# Nanobody replacements at the interface with a PUA-like domain

The target is a PUA-like domain-containing protein from Bacillota.

Target sequence: MIHELKTWSEYFHKLKTEEKTFEVRKNDRNFKVGDLLLLREYNPNTGYTNEVCWRKITYILDDPNFVKDGFVILGIKNAEVFF

Starting nanobody, numbered sequentially: QVQLVESGGGPVEAGGSLRLSCAASGRTFDSYHYAWFRQAPGKEREFLSVLFTRVNFASIADSVKGRFTMSRDPAKITVYLQMNGLKPEDTAVYYCAARDPTSSIFSISAEGFDDWGQGTQVTVSS

Modelled complex:
């Protein structure tokens, strides 16, 4: 499954440099380990910047003791070489 | 680099449909990502869609989502832009573009594409 996700500029920059290796998202897309993410940079003032990066979900943390109900934390890795 | 030839443009009435074709030559279909852009008179080129060929996934600009779809025919090394519910503001020159998927991959703006077709005119009458 491929998920196209809007990503605020601040977080996108850290994801692109791989300083940030996870995503916190509403659990509304039926995310699975092995799914691909197309992360699209979005600036709330000017809209999409047309900067993108590809990531693969390697881990999903949804334990309610550690993650707010209705959310998941996605562990991710670089997938650019495959696109 | 790849040679790109657009076709299928022309006059169309508002509410009508049109399918643009972009034939690529010289390489295999999976050698490139393909995109559609358009440019109205006096405006900058506007991103419409990109096909990430190796995963067969198309990203469509919000402004045309629901009306435009991108598709492919790998045997003919061709991508298509199906345009439905056309409006006068869709009048523009439509361009096909291609980029090497193994190059710098963080931009799908016009500057991120190396090869361009000549463009095909779409004119939507009211």
């Amino acid at each position: 499954m491929i998920h196209e996700l809007k990503t605020w500029s601040e977080y996108f920059h850290k994801l692109k440099t791989e300083e940030k290796t996870f995503e916190v998202r509403k659990n509304d897309r039926n995310f699975k380990v092995g799914d691909l993410l197309l992360l699209r940079e979005y600036n709330p003032n000017t809209g999409y910047t047309n900067e993108v990066c590809w990531r693969k979900i390697t881990y999903i943390l949804d334990d309610p003791n550690f993650v707010k109900d209705g959310f998941v934390i996605l562990g991710i890795k670089n997938a650019e070489v495959f696109f | 680099q790849v040679q790109l030839v657009e076709s299928g443009g022309g006059p169309v009435e508002a509410g009508g449909s049109l399918r643009l074709s972009c034939a690529a030559s010289g390489r295999t279909f999976d050698s490139y990502h393909y995109a559609w852009f358009r440019q109205a008179p006096g405006k900058e080129r506007e991103f419409l869609s990109v096909l990430f060929t190796r995963v067969n996934f198309a990203s469509i600009a919000d402004s045309v989502k629901g009306r435009f779809t991108m598709s492919r025919d790998p045997a003919k090394i061709t991508v298509y832009l199906q345009m439905n519910g056309l409006k006068p503001e869709d009048t523009a020159v439509y361009y096909c573009a291609a980029r090497d998927p193994t190059s710098s991959i963080f931009s799908i703006s016009a500057e991120g594409f190396d090869d361009w077709g000549q463009g095909t005119q779409v004119t939507v009458s009211s």

All complexes are computed models, so the binding outcomes are predictions rather than measurements.

## Mutant 1

V55L+F106Y+I108W underperforms in silico, so the starting nanobody remains the parent, the best design so far and the basis for the next mutant. In CDR2, the longer L55 additionally reaches target V81. In CDR3, W108 preserves the isoleucine's contacts, but Y106 loses the backbone hydrogen bond and close packing with target V52. The binder shifts, suggesting that these larger side chains do not fit together in the original orientation.

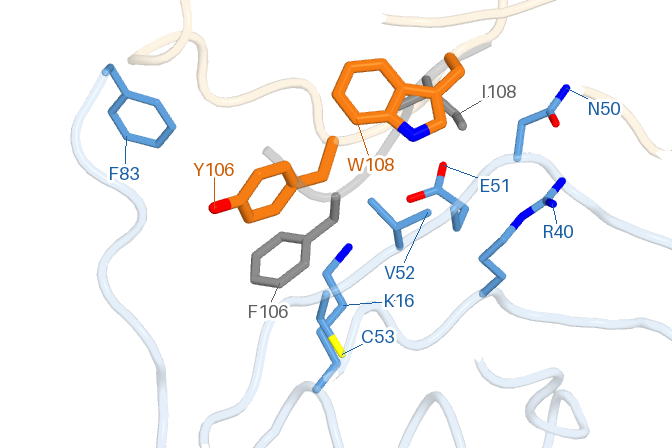
I108W and F106Y near target N50, E51 and V52, with old side chains gray, new ones orange and target residues blue. The close-ups each come from a single predicted structure, whose polar contacts are dashed; some don't hold up in repeat predictions, and the text doesn't count them.

## Mutant 2

Predicted binding is far weaker for V55D+F106I+S107G, which is discarded. No reliable complex emerges, so the explanation rests on the parent's contacts. Aspartate probably suits the nonpolar target residues I2 and W54 less well than valine, while glycine has no hydroxyl to offer target E51, the hydrogen-bond partner of binder S107.

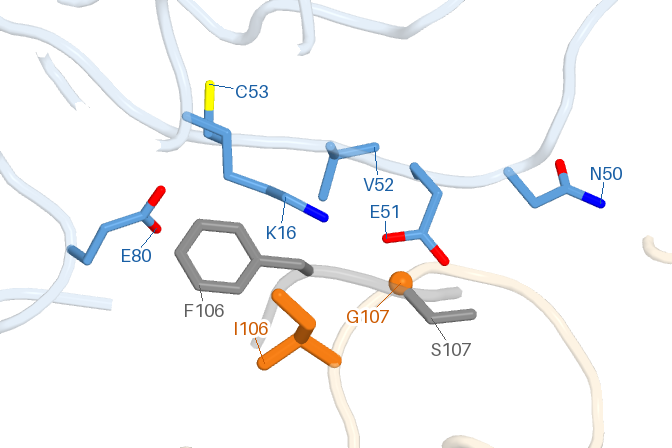
F106I and S107G overlaid on the parent's pose, near target E51 and V52.

## Mutant 3

S59E+F106Q+S107D is expected to reduce affinity sharply and is not kept. Its binding geometry is uncertain. In the parent, S59 hydrogen-bonds to target E4 and R40, and S107 to target E51, so both new carboxylates may be repelled by glutamates. Glutamine also replaces a ring that lies against target V52 with a polar group.

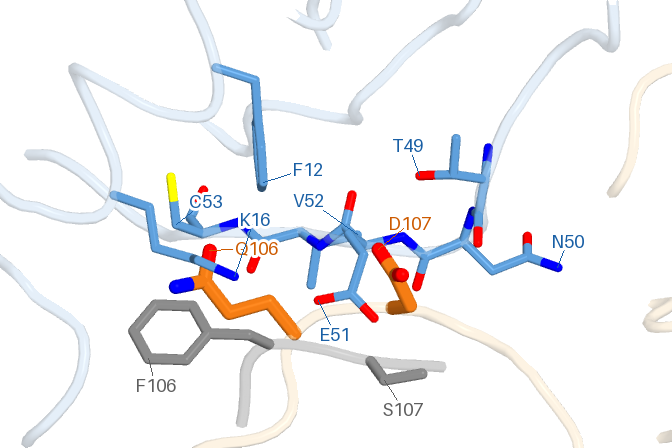
F106Q and S107D superimposed on the parent's pose, beside target N50, E51 and V52.

## Mutant 4

S31R+F57Y+F106Y outperforms the parent in silico and takes its place. Both tyrosines preserve the phenylalanines' contacts and add hydrogen bonds, Y57 to target E4 and Y106 to target W54, against which it also packs. R31, in CDR1, makes no consistent contact. The added hydroxyls plausibly help, although no replacement is isolated. Y106 keeps the backbone bond it loses in mutant 1, so its behavior appears to depend on the accompanying changes.

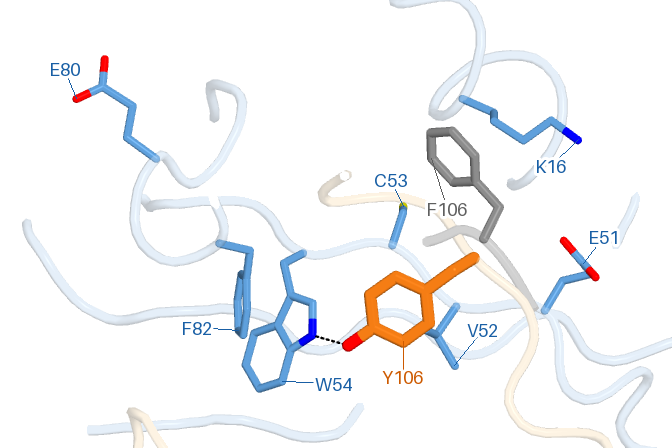
F106Y with target V52, C53 and W54.

## Mutant 5

F52Q+Y57I+Y106M is expected to be a much weaker binder, and the parent stands. The model cannot place it reliably. The replacements strip away rings that cover target L38 and W54 (binder F52), target I2, E4 and L38 (Y57), and target V52 and W54 (Y106), probably leaving this largely hydrophobic strand surface poorly matched.

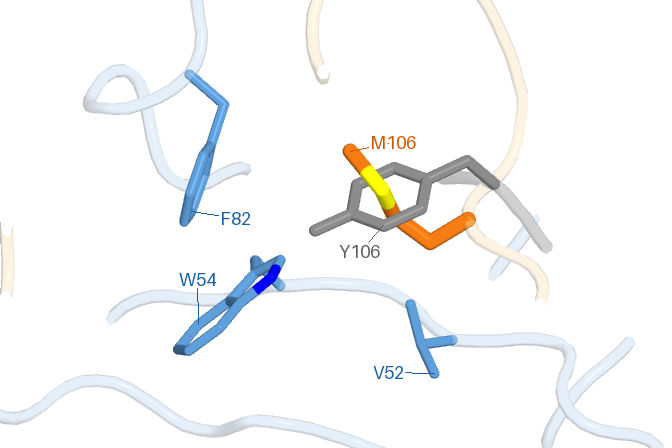
Y106M overlaid on the parent's pose, near target V52, W54 and F82.

## Mutant 6

S59G+Y106P+S109Y underperforms severely in silico and is dropped, with no dependable binding mode. Proline lacks an amide hydrogen and may disrupt backbone pairing with target V52, while glycine removes the hydroxyl facing target E4 and R40. Binder S109 only grazes target N50, leaving the tyrosine's effect unclear.

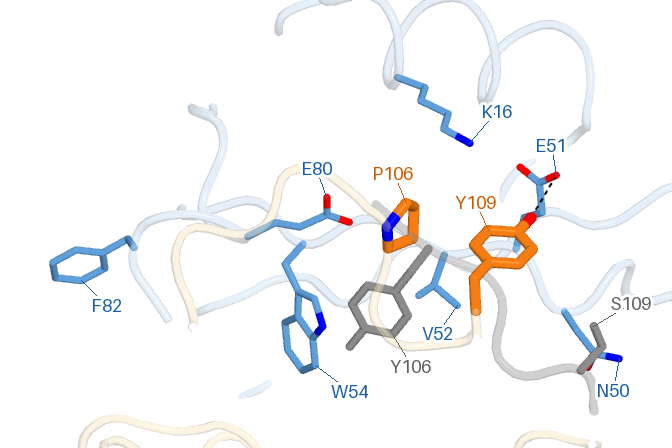
Y106P and S109Y with target N50, V52 and W54.

## Mutant 7

With Y57R+Y106K+I108F, predicted binding is much weaker, and the parent is unchanged. The new contacts cannot be established. Flexible, charged side chains are likely poor substitutes for the tyrosines lying on target I2, L38, V52 and W54, and phenylalanine may crowd the space that binder I108 fills beside target N50.

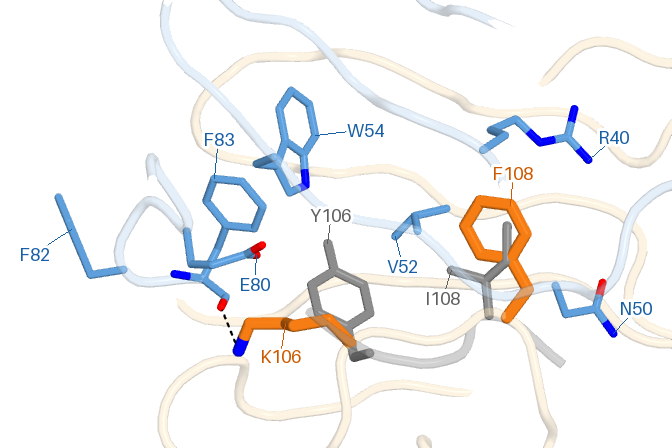
I108F and Y106K near target N50, V52 and W54.

## Mutant 8

S109R is expected to enhance affinity and is carried forward. Where serine only brushes target N50, the longer arginine packs against this loop residue, a plausible source of the gain. Other contacts rearrange: binder F47, P101 and Y106 meet target N50, F83 and E80, respectively, while binder H33 leaves target F82 and binder R54 and V55 leave target V81.

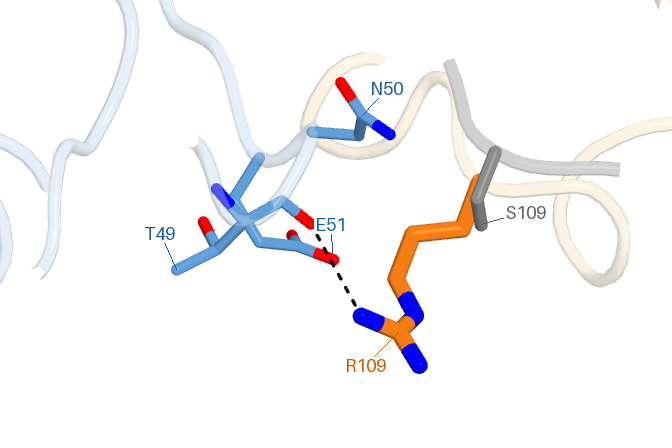
S109R beside target T49, N50 and E51.

## Mutant 9

Predicted binding is stronger for P101I+S104P, which becomes the parent. The contacts of these CDR3 residues do not explain the result: I101 touches target F83 less than proline does, and position 104 has no persistent partner before or after. Relocating the proline may change the loop's preferred shape.

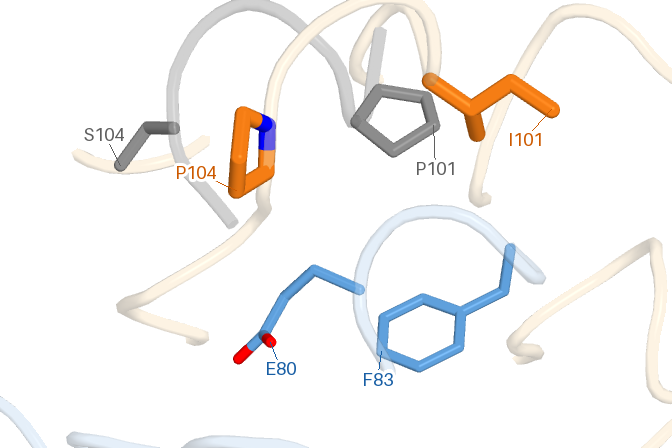
P101I and S104P with target E80 and F83.

## Mutant 10

I101V+S103G+Y106V outperforms the parent by a wide margin in silico, and all three replacements are retained. V101 packs against target F82, and G103 forms a backbone hydrogen bond with it, where serine had no stable contact. Binder H33 and R54 also close around that ring. V106 keeps the backbone bond to target V52 and packs there instead of on target K16. Smaller side chains and glycine's flexibility may together let CDR3 settle against the target's C-terminal end.

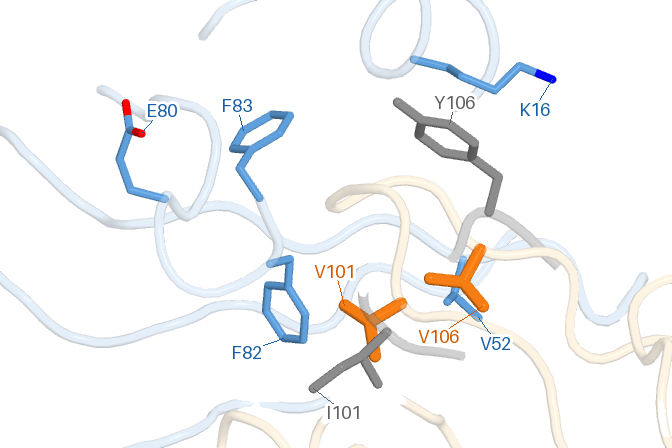
Y106V and I101V near target K16, V52, F82 and F83.

## Mutant 11

F52L+T102I is expected to reduce affinity greatly and is set aside, without a trustworthy model of the complex. Binder F52 spans target L38, V52 and W54, a patch that leucine may cover incompletely. T102 only skims target F82, but an effect of isoleucine on CDR3 cannot be excluded.

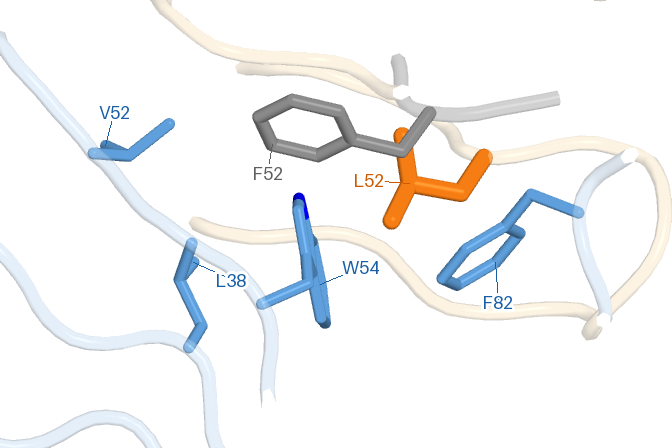
F52L facing target L38, V52 and W54.

## Mutant 12

V106F, which restores the starting residue, makes predicted binding far weaker, so valine stays. The backbone bond to target V52 survives, but neither binder position 106 nor binder F52 still packs against that residue. Although earlier parents accommodate a ring here, the remodeled CDR3 appears to need a compact side chain.

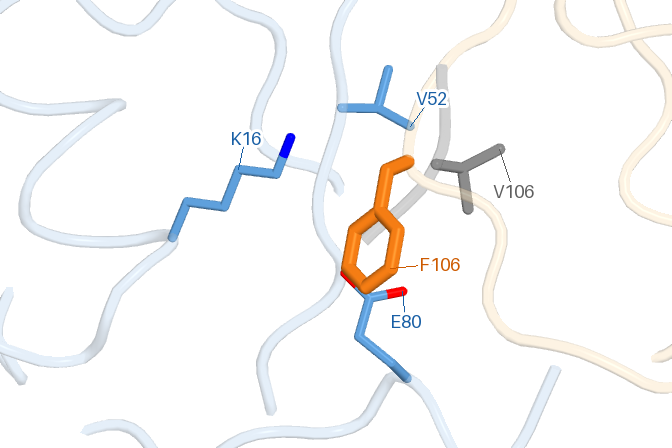
V106F with target K16, V52 and E80.

## Mutant 13

F52Y+V101L+G103N underperforms heavily in silico and is not adopted. Y52 loses contact with target V52, L101 leaves target F82, and N103 lacks glycine's backbone bond to it. The binder shifts, and its R54 no longer hydrogen-bonds to target V81 and F83. A new salt bridge between binder D62 and target R40 apparently cannot compensate for the disturbed fit.

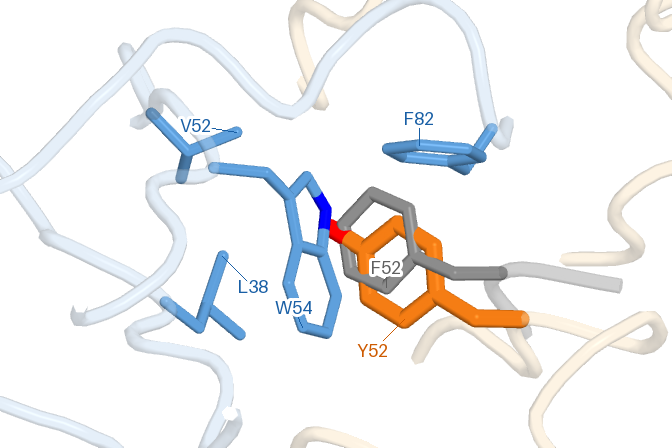
F52Y beside target L38, V52 and W54.

## Mutant 14

A far weaker binder is expected from F52D+S107G, so the parent holds. No well-defined complex is obtained. Burying aspartate on the hydrophobic patch covered by binder F52 would be costly, and glycine probably forfeits the hydrogen bond to target E51.

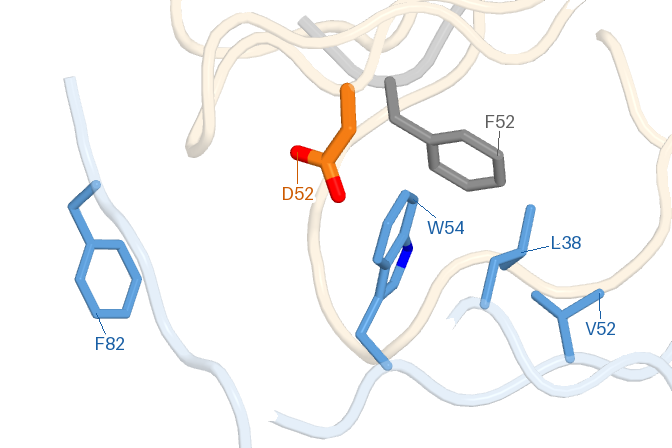
F52D near target L38, V52, W54 and F82.

## Mutant 15

F52V+Y57N+V106W is rejected because its predicted binding is much weaker. Its placement is unresolved, but shrinking both CDR2 aromatics likely uncovers target L38 and W54. Tryptophan meanwhile adds bulk where phenylalanine is already unfavorable in this parent.

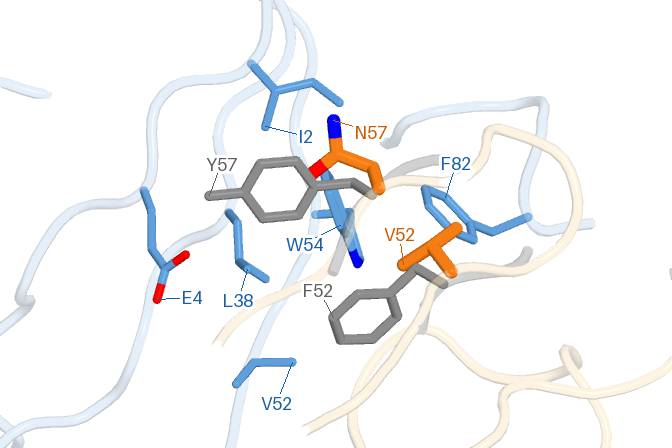
Y57N and F52V superimposed on the parent's pose, with target I2, E4, L38 and W54.

## Mutant 16

R54N+P104T is expected to reduce affinity substantially, and neither replacement is kept. In the current parent, unlike in mutant 9, P104 forms a backbone bond with target W54 and nestles among target W54, N78, F82 and F83. Threonine retains only glancing contact with the two phenylalanines. The shorter N54 keeps arginine's hydrogen bond to the backbone of target V81 but loses that to F83. Either loss may contribute.

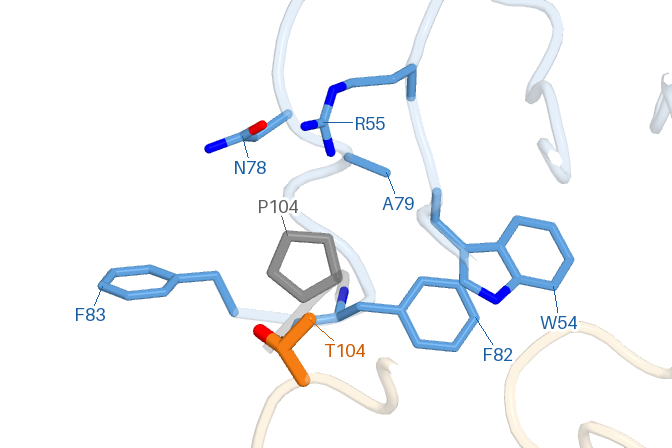
P104T among target W54, N78, F82 and F83.

## Mutant 17

F52M+I105E greatly underperforms in silico, leaving the parent in place. The model finds no convincing arrangement. Methionine is hydrophobic but lacks the flat ring that binder F52 presents to target L38, V52 and W54. Binder I105 rests against target K16, and any attraction between glutamate and that lysine seems insufficient to offset the changes in packing.

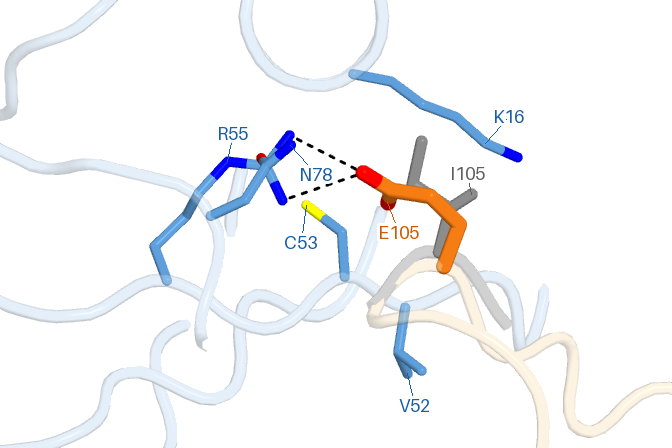
I105E near target K16, C53 and R55.

## What the predictions favor

The best design overall is mutant 10, expected to be a far stronger binder than the starting nanobody. It carries S31R+F57Y+P101V+S103G+S104P+F106V+S109R.

Final sequence: QVQLVESGGGPVEAGGSLRLSCAASGRTFDRYHYAWFRQAPGKEREFLSVLFTRVNYASIADSVKGRFTMSRDPAKITVYLQMNGLKPEDTAVYYCAARDVTGPIVSIRAEGFDDWGQGTQVTVSS

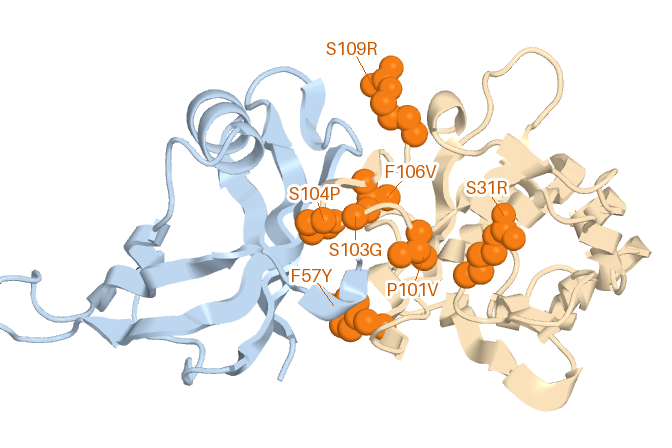
The final complex, with the target pale blue, the binder pale orange and side chains that differ from the start as orange spheres.

The predictions favor a hydrophobic CDR2 face over target I2, L36, L38, V52 and W54. Binder F52, V55 and Y57 supply it, with Y57 and S59 hydrogen-bonding to target E4. Every mutant that replaces F52 fares much worse, although each also carries other changes.

In CDR3, the models favor backbone pairing of binder P104, V106 and I108 with target W54, V52 and N50, respectively. Alongside, binder I105 offers a nonpolar side chain to target K16, and S107 a small polar one to target E51. Single replacements support compact valine over phenylalanine at binder position 106 in the final loop, and arginine over serine at 109. Target F82 is best enclosed by binder H33, R54, V101 and P104, with glycine at 103 bonding to its backbone and the long R54 reaching the neighboring backbone.

Largely on the evidence of combined replacements, the predictions disfavor removing the CDR2 rings, putting charges on the hydrophobic face, placing acids opposite target E4 and E51, and enlarging the small CDR3 residues once the loop fits closely.